Nanobody variants against an archaeal nucleotidyltransferase domain-containing protein

A helical isoleucine, just past a short glycine-containing loop, sits at the centre of the site on this target, a nucleotidyltransferase domain-containing protein from Archaea. The binder is a nanobody (VHH) that meets the site mainly through its CDR3 loop. Every structure and binding outcome described here is computed, and none is measured.

Target sequence: MQIIRDTVINEARKEGVKVKDIILFGSRARGDYKEDSDWDLLIVVGSSPDRESVRRLQYRIYRALSRNRIYCDIIVVSEEYYVKYKNIVGTIAYYAHQEGKRVE

Starting nanobody: EVQLVESGGGLVQPGGSLRLSCAASGFTFSSYSMAWYRQAPGKGRELVAGITRGGIPANADSVKGRFTISRDNAKNTLYLQMNSLRPEDTAVYYCAATRYEYVPYIWDYDYWGQGTLVTVSS

The predicted pose of the binder on its target:
């Protein structure tokens, strides 16, 4: 798990994005069978980056992990969203919180 | 062509009720999770309520107990029953659809409607 943590932190720093938490959980959050992975990586960010910065970050992390043969769908959420919704059934935050493992 | 068309907005007094509808076409409605977002003047869009493709509702705390989200997969329609309306509920309400099995953050919706205005005032 250290390679995942180091990759996420490094790519987020390049985008000026502060990472608050990293949570690995199963692909139950996505229903699209065309994805290459069984896992989702939820990245909780403390800044409020614009949508394009988030998309660049997601792409950079996905590409960097795939070079190490690690395939996860990358999901970025704000800290505000995660805190507000981690206890609300039906949200991605809830299932990441209940079923996920923090990447330390 | 994907379409999400909201209806049912209008002017209502505080304490009143409205029912919003969102008619969906151009995709397999039952395979999508759905949500209502709202945007008050000068503010960003915020989640009001979502419903997973499996029918599990998710309500924002600000509307819990007052608003009820539901879906009718046979009619390809999403609903929002709004009771005990308050002036702070005044906003444009948007229907949104996502491929995610669960209700995601705003960045992860594939389709958005045009919105319907709800005004709560004396």
């Amino acid at each position: 798990m250290q390679i995942i943590r180091d990759t996420v932190i490094n790519e987020a720093r390049k985008e000026g994005v502060k990472v608050k938490d990293i949570i690995l959980f199963g692909s139950r959050a996505r229903g699209d069978y065309k994805e290459d992975s069984d896992w989702d990586l939820l990245i909780v960010v403390g800044s409020s980056p614009d949508r394009e910065s988030v998309r660049r970050l997601q792409y950079r992390i996905y590409r960097a992990l795939s070079r190490n043969r690690i395939y996860c769908d990358i999901i970025v959420v704000s800290e505000e969203y995660y805190v507000k919704y981690k206890n609300i059934v039906g949200t991605i935050a809830y299932y990441a919180h209940q079923e996920g493992k923090r990447v330390e | 062509e994907v379409q999400l068309v909201e209806s049912g907005g209008g002017l209502v007094q505080p304490g009143g009720s409205l029912r919003l509808s969102c008619a969906a076409s151009g995709f397999t409605f039952s395979s999508y999770s759905m949500a209502w977002y709202r945007q008050a003047p000068g503010k960003g869009r915020e989640l009001v309520a979502g419903i997973t493709r499996g029918g599990i509702p998710a309500n924002a705390d600000s509307v819990k107990g007052r608003f009820t989200i539901s879906r009718d997969n046979a009619k390809n329609t999403l609903y929002l029953q709004m009771n005990s309306l308050r002036p702070e509920d005044t906003a444009v309400y948007y229907c949104a659809a996502t491929r995610y099995e669960y209700v995601p953050y705003i960045w992860d919706y594939d389709y958005w409607g045009q919105g319907t205005l709800v005004t709560v005032s004396s």

Numbering is sequential along each chain and follows no antibody scheme. The central isoleucine is target Ile92, with Arg28 and Ala29 to one side and, to the other, Tyr81, the strand from Ile74 to Ser78 and the helix carrying Arg51 and Val54. Each candidate makes one change in the CDR3 of the best design so far and is compared with that design.

The first candidate carries p.Trp107Pro, replacing a tryptophan that lies against target Arg51, Val54, Val76 and Val77. Predicted affinity falls sharply, and the nanobody cannot be placed with confidence. Proline removes a broad aromatic surface and restricts the backbone, and either effect could be responsible.

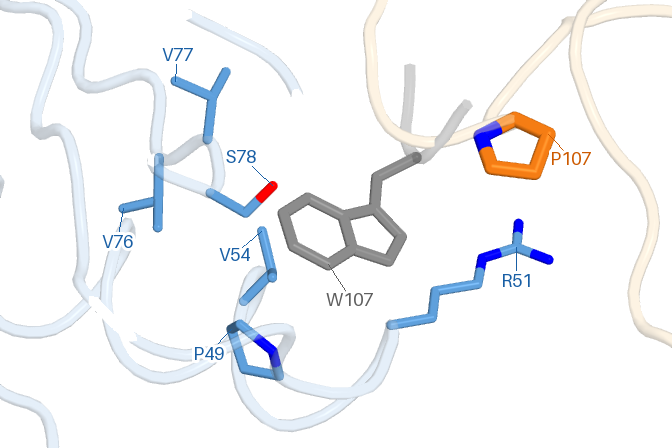
The p.Trp107Pro change near target Arg51, Val54, Val76 and Val77, with the old side chain gray, the new one orange and target residues blue. These views use one predicted model apiece and draw its polar contacts as dashes; the text follows the consensus of the predictions, so the two can differ.

In p.Asp108Tyr, an aspartate that only grazes target Ile75 becomes a large aromatic residue. Predicted binding is weaker. The tyrosine rests on Ile75 and hydrogen bonds to target Gln58 and the Val76 backbone, but the nanobody shifts. Binder Glu101 gains contacts, while the framework loses target Tyr85 and Gly90, and binder Tyr102 loses target Ile92. Accommodating the ring may cost more than its local contacts return.

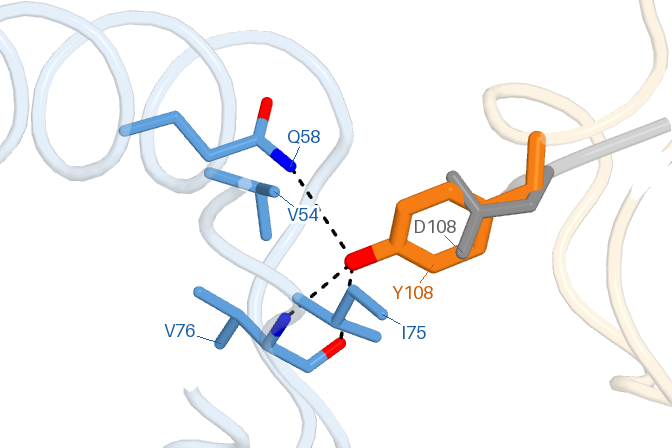
The p.Asp108Tyr change beside target Val54, Gln58, Ile75 and Val76.

Binder Pro104 rests on target Ile92, and p.Pro104Gly removes its ring. Predicted affinity is about the same, and proline stays. Glycine only brushes target Tyr81 and Ile92. Binder Tyr105 gains a hydrogen bond to target Ser78, perhaps offsetting the lost links from binder Val103 to target Tyr81 and from binder Ala58 to target Gly90.

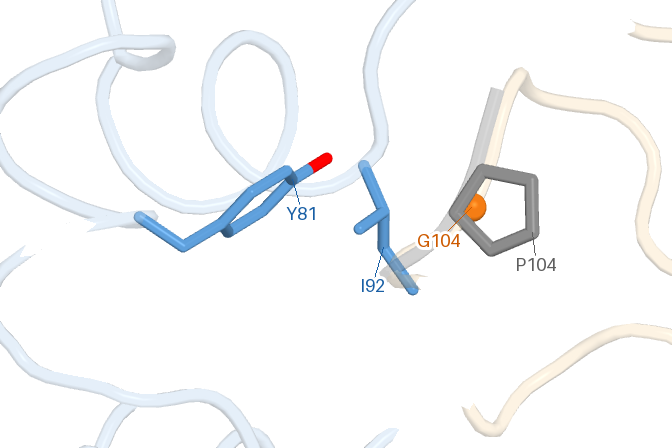
The p.Pro104Gly change with target Tyr81 and Ile92.

The change p.Tyr102Pro replaces a ring that contacts target Ala29, Ile92 and Tyr95. It is expected to reduce affinity greatly, and no reliable complex emerges. Proline probably cannot cover the same surface and may also distort the neighbouring backbone, which hydrogen bonds to the target.

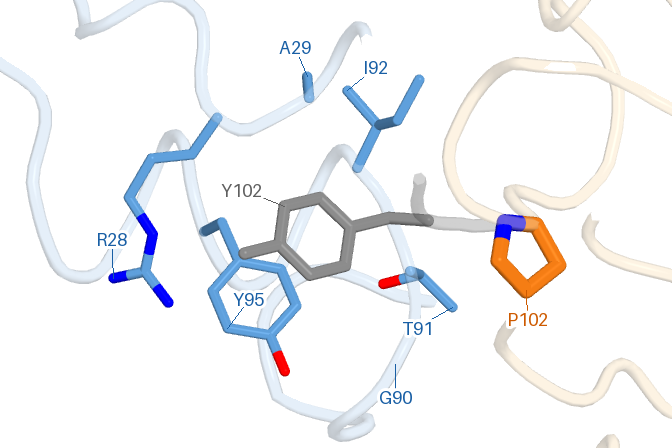
The p.Tyr102Pro variant laid onto the earlier pose, near target Ala29, Ile92 and Tyr95.

At the same position, p.Tyr102Ile offers target Ala29, Ile92 and Tyr95 a branched aliphatic side chain in place of the ring. Predicted binding is far weaker, with no dependable placement. Hydrophobicity alone seems insufficient here, which points to a need for tyrosine's reach or flat shape.

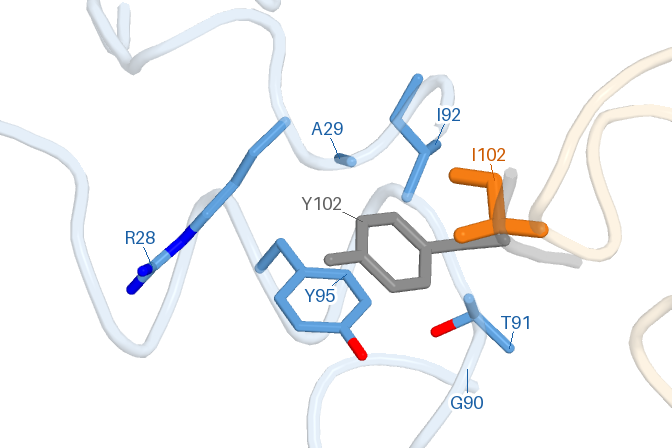
The p.Tyr102Ile change among target Arg28, Ala29, Ile92 and Tyr95.

With p.Pro104Asn, a polar amide replaces the proline lying on target Ile92. Predicted affinity falls steeply, and the binding geometry becomes uncertain. Since glycine is tolerated in this design, the likelier problem is fitting a larger, polar group against a hydrophobic surface.

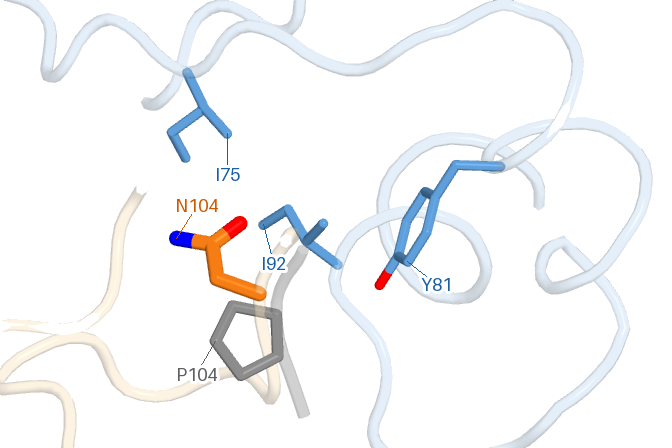
The p.Pro104Asn change beside target Ile75, Tyr81 and Ile92.

Binder Glu101 leans on target Arg28 and shares a backbone hydrogen bond with target Ala29. The change p.Glu101Asp keeps its charge but shortens it by one carbon. Predicted binding is much weaker, and no trustworthy pose is found. A carboxylate held closer to the main chain may disturb the loop's conformation.

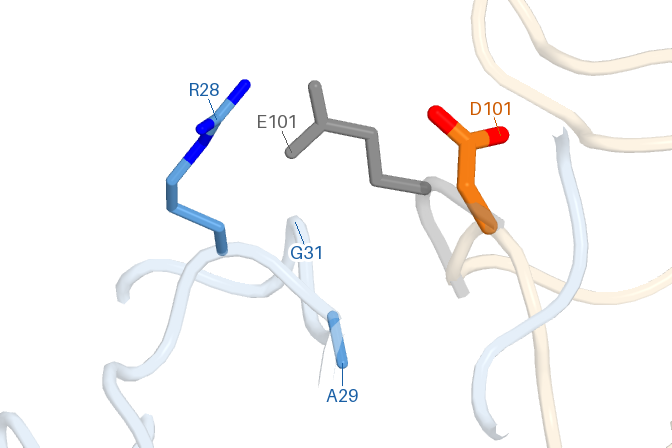
The p.Glu101Asp variant laid onto the earlier pose, near target Arg28, Ala29 and Gly31.

The candidate with p.Trp107Phe puts a smaller aromatic ring where tryptophan meets target Arg51, Val54, Val76 and Val77. Predicted affinity rises, and this becomes the best design so far. Phenylalanine keeps Arg51 and Val54, adds target Asp50 and leaves the strand valines. The compact ring may simply sit more comfortably against the helix.

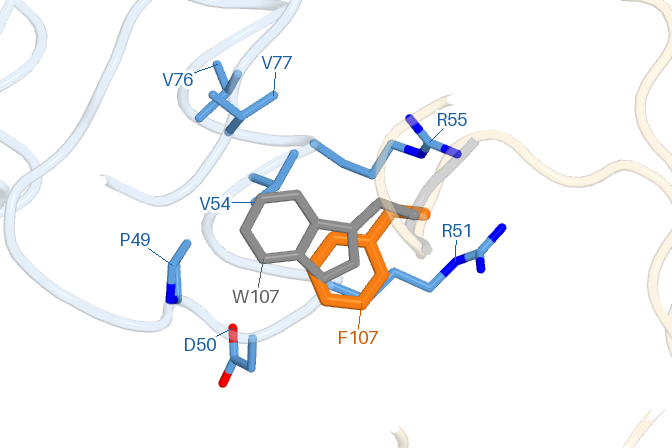
The p.Trp107Phe change with target Asp50, Arg51, Val54, Val76 and Val77.

In this design, binder Tyr105 lies against target Val77, Ser78 and Tyr81, and p.Tyr105Phe removes its hydroxyl. Predicted binding is essentially unchanged, so tyrosine is retained. Phenylalanine touches the same residues, suggesting that the hydroxyl contributes little.

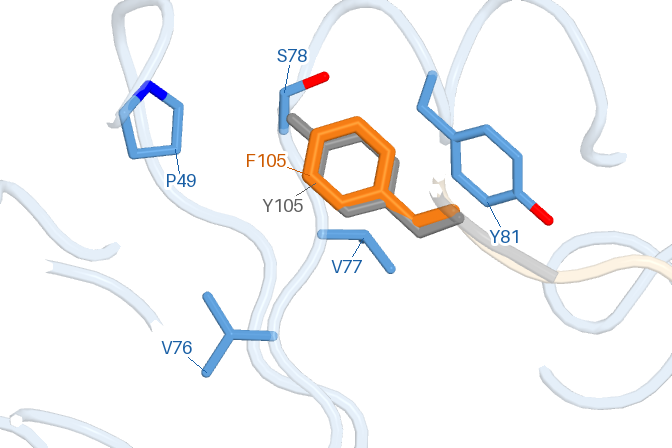
The p.Tyr105Phe change beside target Val77, Ser78 and Tyr81.

The change p.Tyr100Glu puts a charge on a position that, in the best design so far, has no persistent contact with the target. Predicted affinity holds about level, and the change is not kept. Glutamate finds no steady partner either, which probably explains the tolerance, although binder framework residue Leu47 gains a backbone hydrogen bond to target Tyr85.

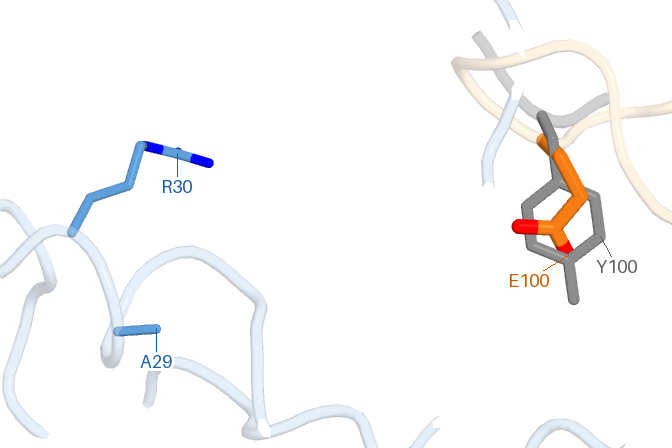
The p.Tyr100Glu change with target Ala29 and Arg30.

Next, p.Phe107Gly removes the ring that contacts target Asp50, Arg51 and Val54. This is expected to reduce affinity. The glycine backbone hydrogen bonds to target Arg55, and nearby loop residues pick up contacts, but binder Val103 no longer packs against target Gly90. These adjustments apparently do not replace an aromatic side chain on the helix.

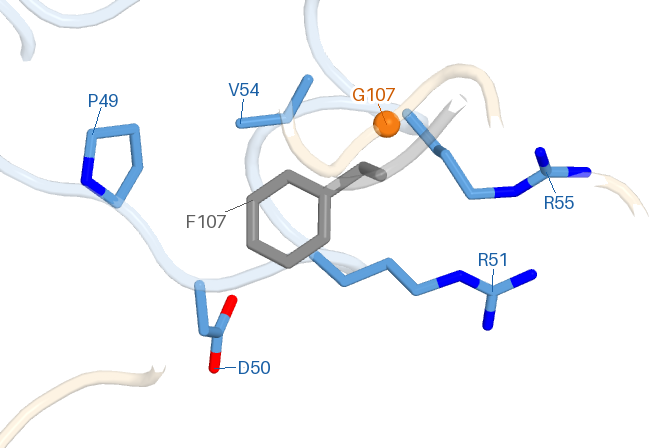
The p.Phe107Gly change near target Asp50, Arg51, Val54 and Arg55.

Binder Asp108 makes only glancing contact with target Gln58 and Ile75, and p.Asp108Met substitutes a long, flexible, nonpolar side chain. Predicted affinity falls a long way. The modelled complex is too uncertain for its contacts to explain why.

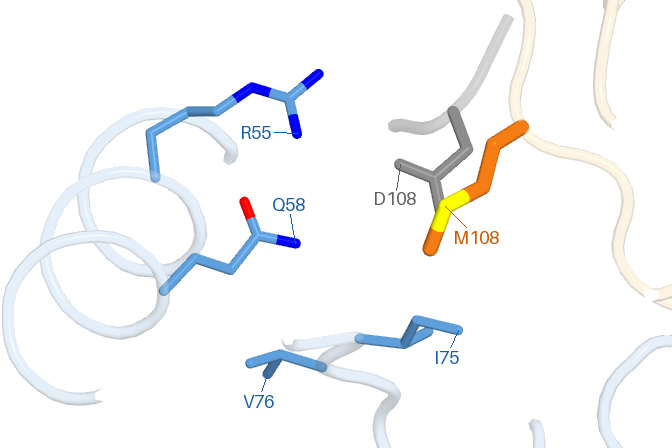
The p.Asp108Met variant laid onto the earlier pose, near target Arg55, Gln58, Ile75 and Val76.

The change p.Pro104Gly returns, now alongside binder Phe107, where the proline only skims target Tyr81 and Ile92. This time predicted binding is weaker. Glycine skims the same residues, so the contacts do not account for the difference. Proline may help by stiffening the loop, to a degree that depends on its neighbours.

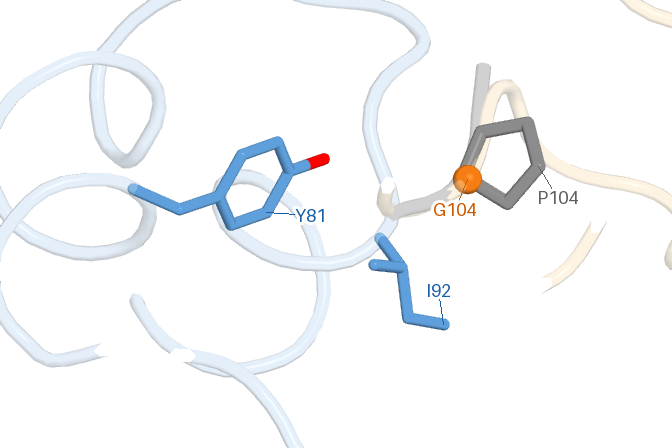
The p.Pro104Gly change beside target Tyr81 and Ile92.

In p.Tyr105Asp, a short acidic side chain replaces the ring lying on target Val77, Ser78 and Tyr81. Predicted binding is stronger, and the change is carried forward with Phe107. Aspartate still contacts Val77 and Tyr81 and now hydrogen bonds to both the backbone and the side chain of Ser78. A carboxylate is well suited to accepting bonds from an amide and a hydroxyl, which plausibly explains the gain. Elsewhere, binder Pro104 settles on target Ile92 and the binder Tyr109 backbone bonds to target Arg51, while binder Phe107 loses target Asp50 and Arg51.

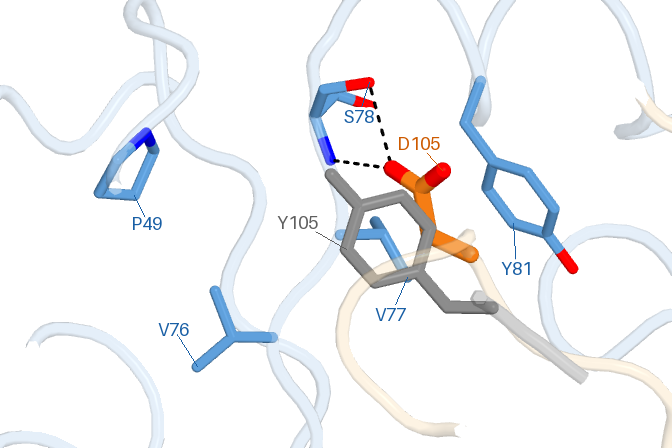
The p.Tyr105Asp change with target Val77, Ser78 and Tyr81.

Binder Glu101 now has only faint contact with target Ser27 and Arg30, and p.Glu101Tyr makes it aromatic. There is no clear shift in predicted affinity, so glutamate remains. Tyrosine makes a backbone hydrogen bond with target Ala29 and rests on target Gly31, while binder Tyr102 gains target Gly90. Together with the aspartate result, this suggests that geometry matters more here than charge.

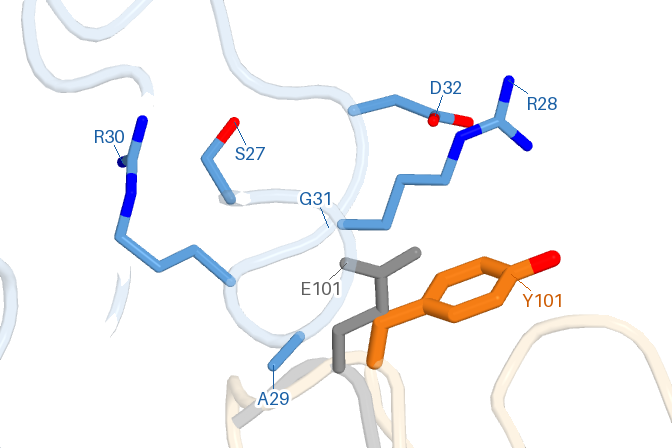
The p.Glu101Tyr change along target Ser27 to Asp32.

The change p.Val103Ala trims a valine that sits against target Gly90 and whose backbone hydrogen bonds to target Tyr81 and the backbones of Gly90 and Ile92. A large reduction in affinity is expected, and the nanobody has no well-defined position. Alanine could in principle make the same bonds, so the valine's bulk probably helps hold the backbone where they can form.

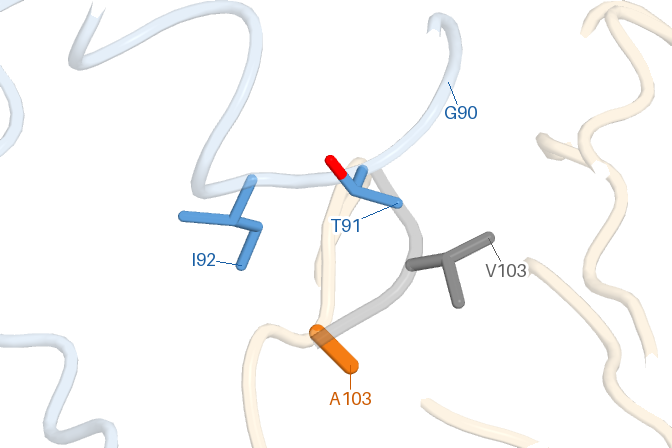
The p.Val103Ala variant laid onto the earlier pose, near target Gly90, Thr91 and Ile92.

In the best design so far, binder Asp108 hydrogen bonds to target Gln58, and p.Asp108Leu exchanges it for a nonpolar side chain of similar shape. The change is expected to enhance affinity, and it is kept. Leucine lightly touches target Val54, Gln58, Ile75 and Val76, while binder Val103 gains target Thr91 and binder Phe107 regains target Arg51. A compact, uncharged group may suit this largely hydrophobic patch better than a carboxylate or the longer tyrosine and methionine, although those two are tested in designs without binder Asp105.

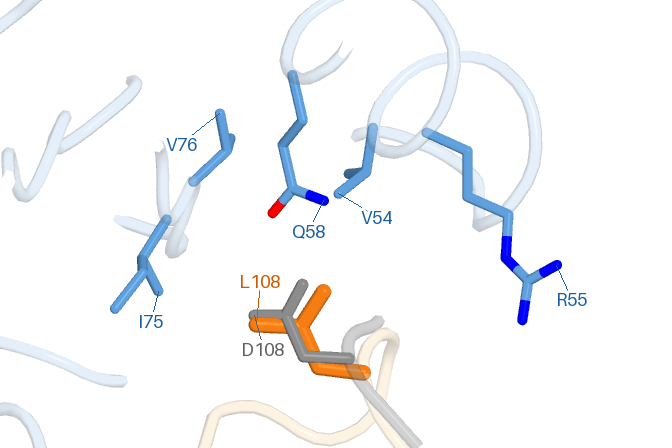
The p.Asp108Leu change among target Val54, Gln58, Ile75 and Val76.

The candidate with p.Val103Ile adds a carbon to the valine resting on target Gly90 and Thr91. Predicted binding is comparable, and valine stays. Isoleucine preserves that packing and the backbone hydrogen bonds to target Tyr81, Gly90 and Ile92. Set beside alanine, it suggests that the position is served by a beta-branched hydrophobic side chain.

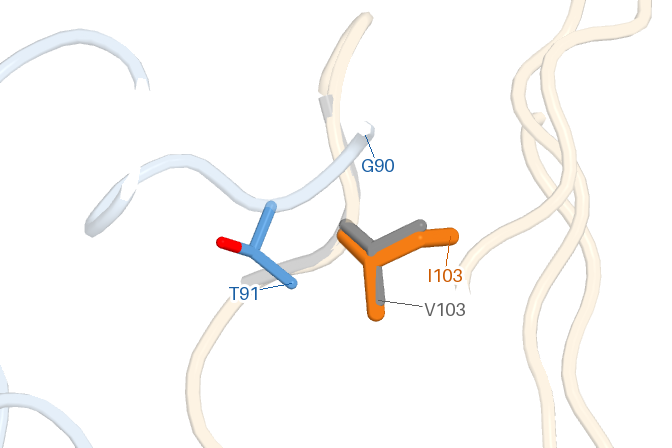
The p.Val103Ile change beside target Gly90 and Thr91.

The change p.Tyr102Ile is now made where the tyrosine contacts target Arg28, Ala29, Thr91, Ile92 and Tyr95 and hydrogen bonds to the Arg28 backbone. Predicted affinity again falls sharply, leaving no credible pose. Isoleucine presumably cannot span this surface, and the changes kept elsewhere in the loop do not compensate.

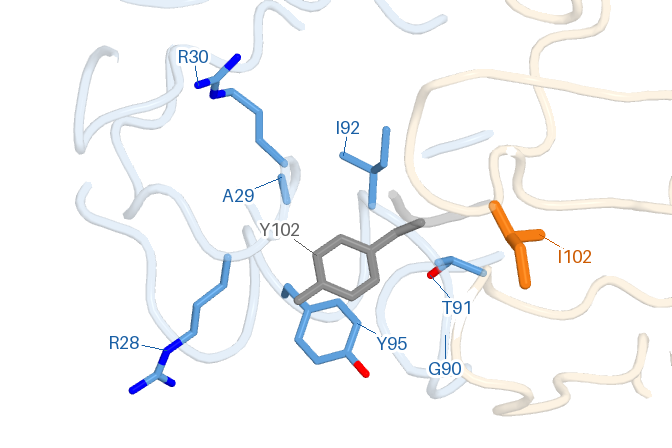
The p.Tyr102Ile variant laid onto the earlier pose, near target Arg28, Ala29, Thr91, Ile92 and Tyr95.

The best design overall combines p.Tyr105Asp, p.Trp107Phe and p.Asp108Leu. Its predicted binding is far stronger than that of the starting nanobody, and its interface is modelled with confidence.

Final nanobody: EVQLVESGGGLVQPGGSLRLSCAASGFTFSSYSMAWYRQAPGKGRELVAGITRGGIPANADSVKGRFTISRDNAKNTLYLQMNSLRPEDTAVYYCAATRYEYVPDIFLYDYWGQGTLVTVSS

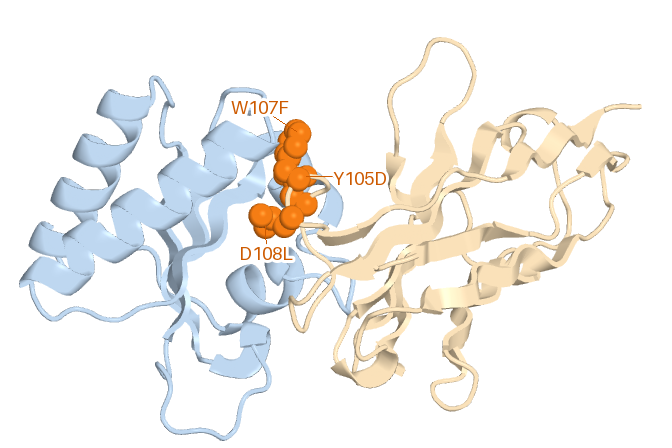
The whole final complex, with the target pale blue, the binder pale orange and the side chains from p.Tyr105Asp, p.Trp107Phe and p.Asp108Leu as orange spheres.

The predictions favor a binder whose CDR3 is anchored around target Gly90 to Ile92. That means tyrosine at binder position 102, spanning target Arg28, Ile92 and Tyr95, valine or isoleucine at 103 to support the backbone hydrogen bonds, and proline at 104. Further along, they favor aspartate at 105 to pair with target Ser78, phenylalanine at 107 against target Arg51 and Val54, and, with those in place, leucine at 108. Binder position 100 accepts tyrosine or glutamate, as does 101. The final model also has binder Arg53 bonding to the target Arg30 backbone and binder Asp110 forming a salt bridge with target Arg55, though no candidate tests either position.

The predictions argue against proline or isoleucine at binder position 102, alanine at 103, asparagine at 104 and aspartate at 101, and glycine at 104 is neutral at best. They also disfavor removing the aromatic ring at 107 or placing tyrosine or methionine at 108. Across the series, predicted affinity rises when the anchoring residues at 102 to 104 are preserved and the side chains beyond them are matched in size and polarity to the target's strand and helix.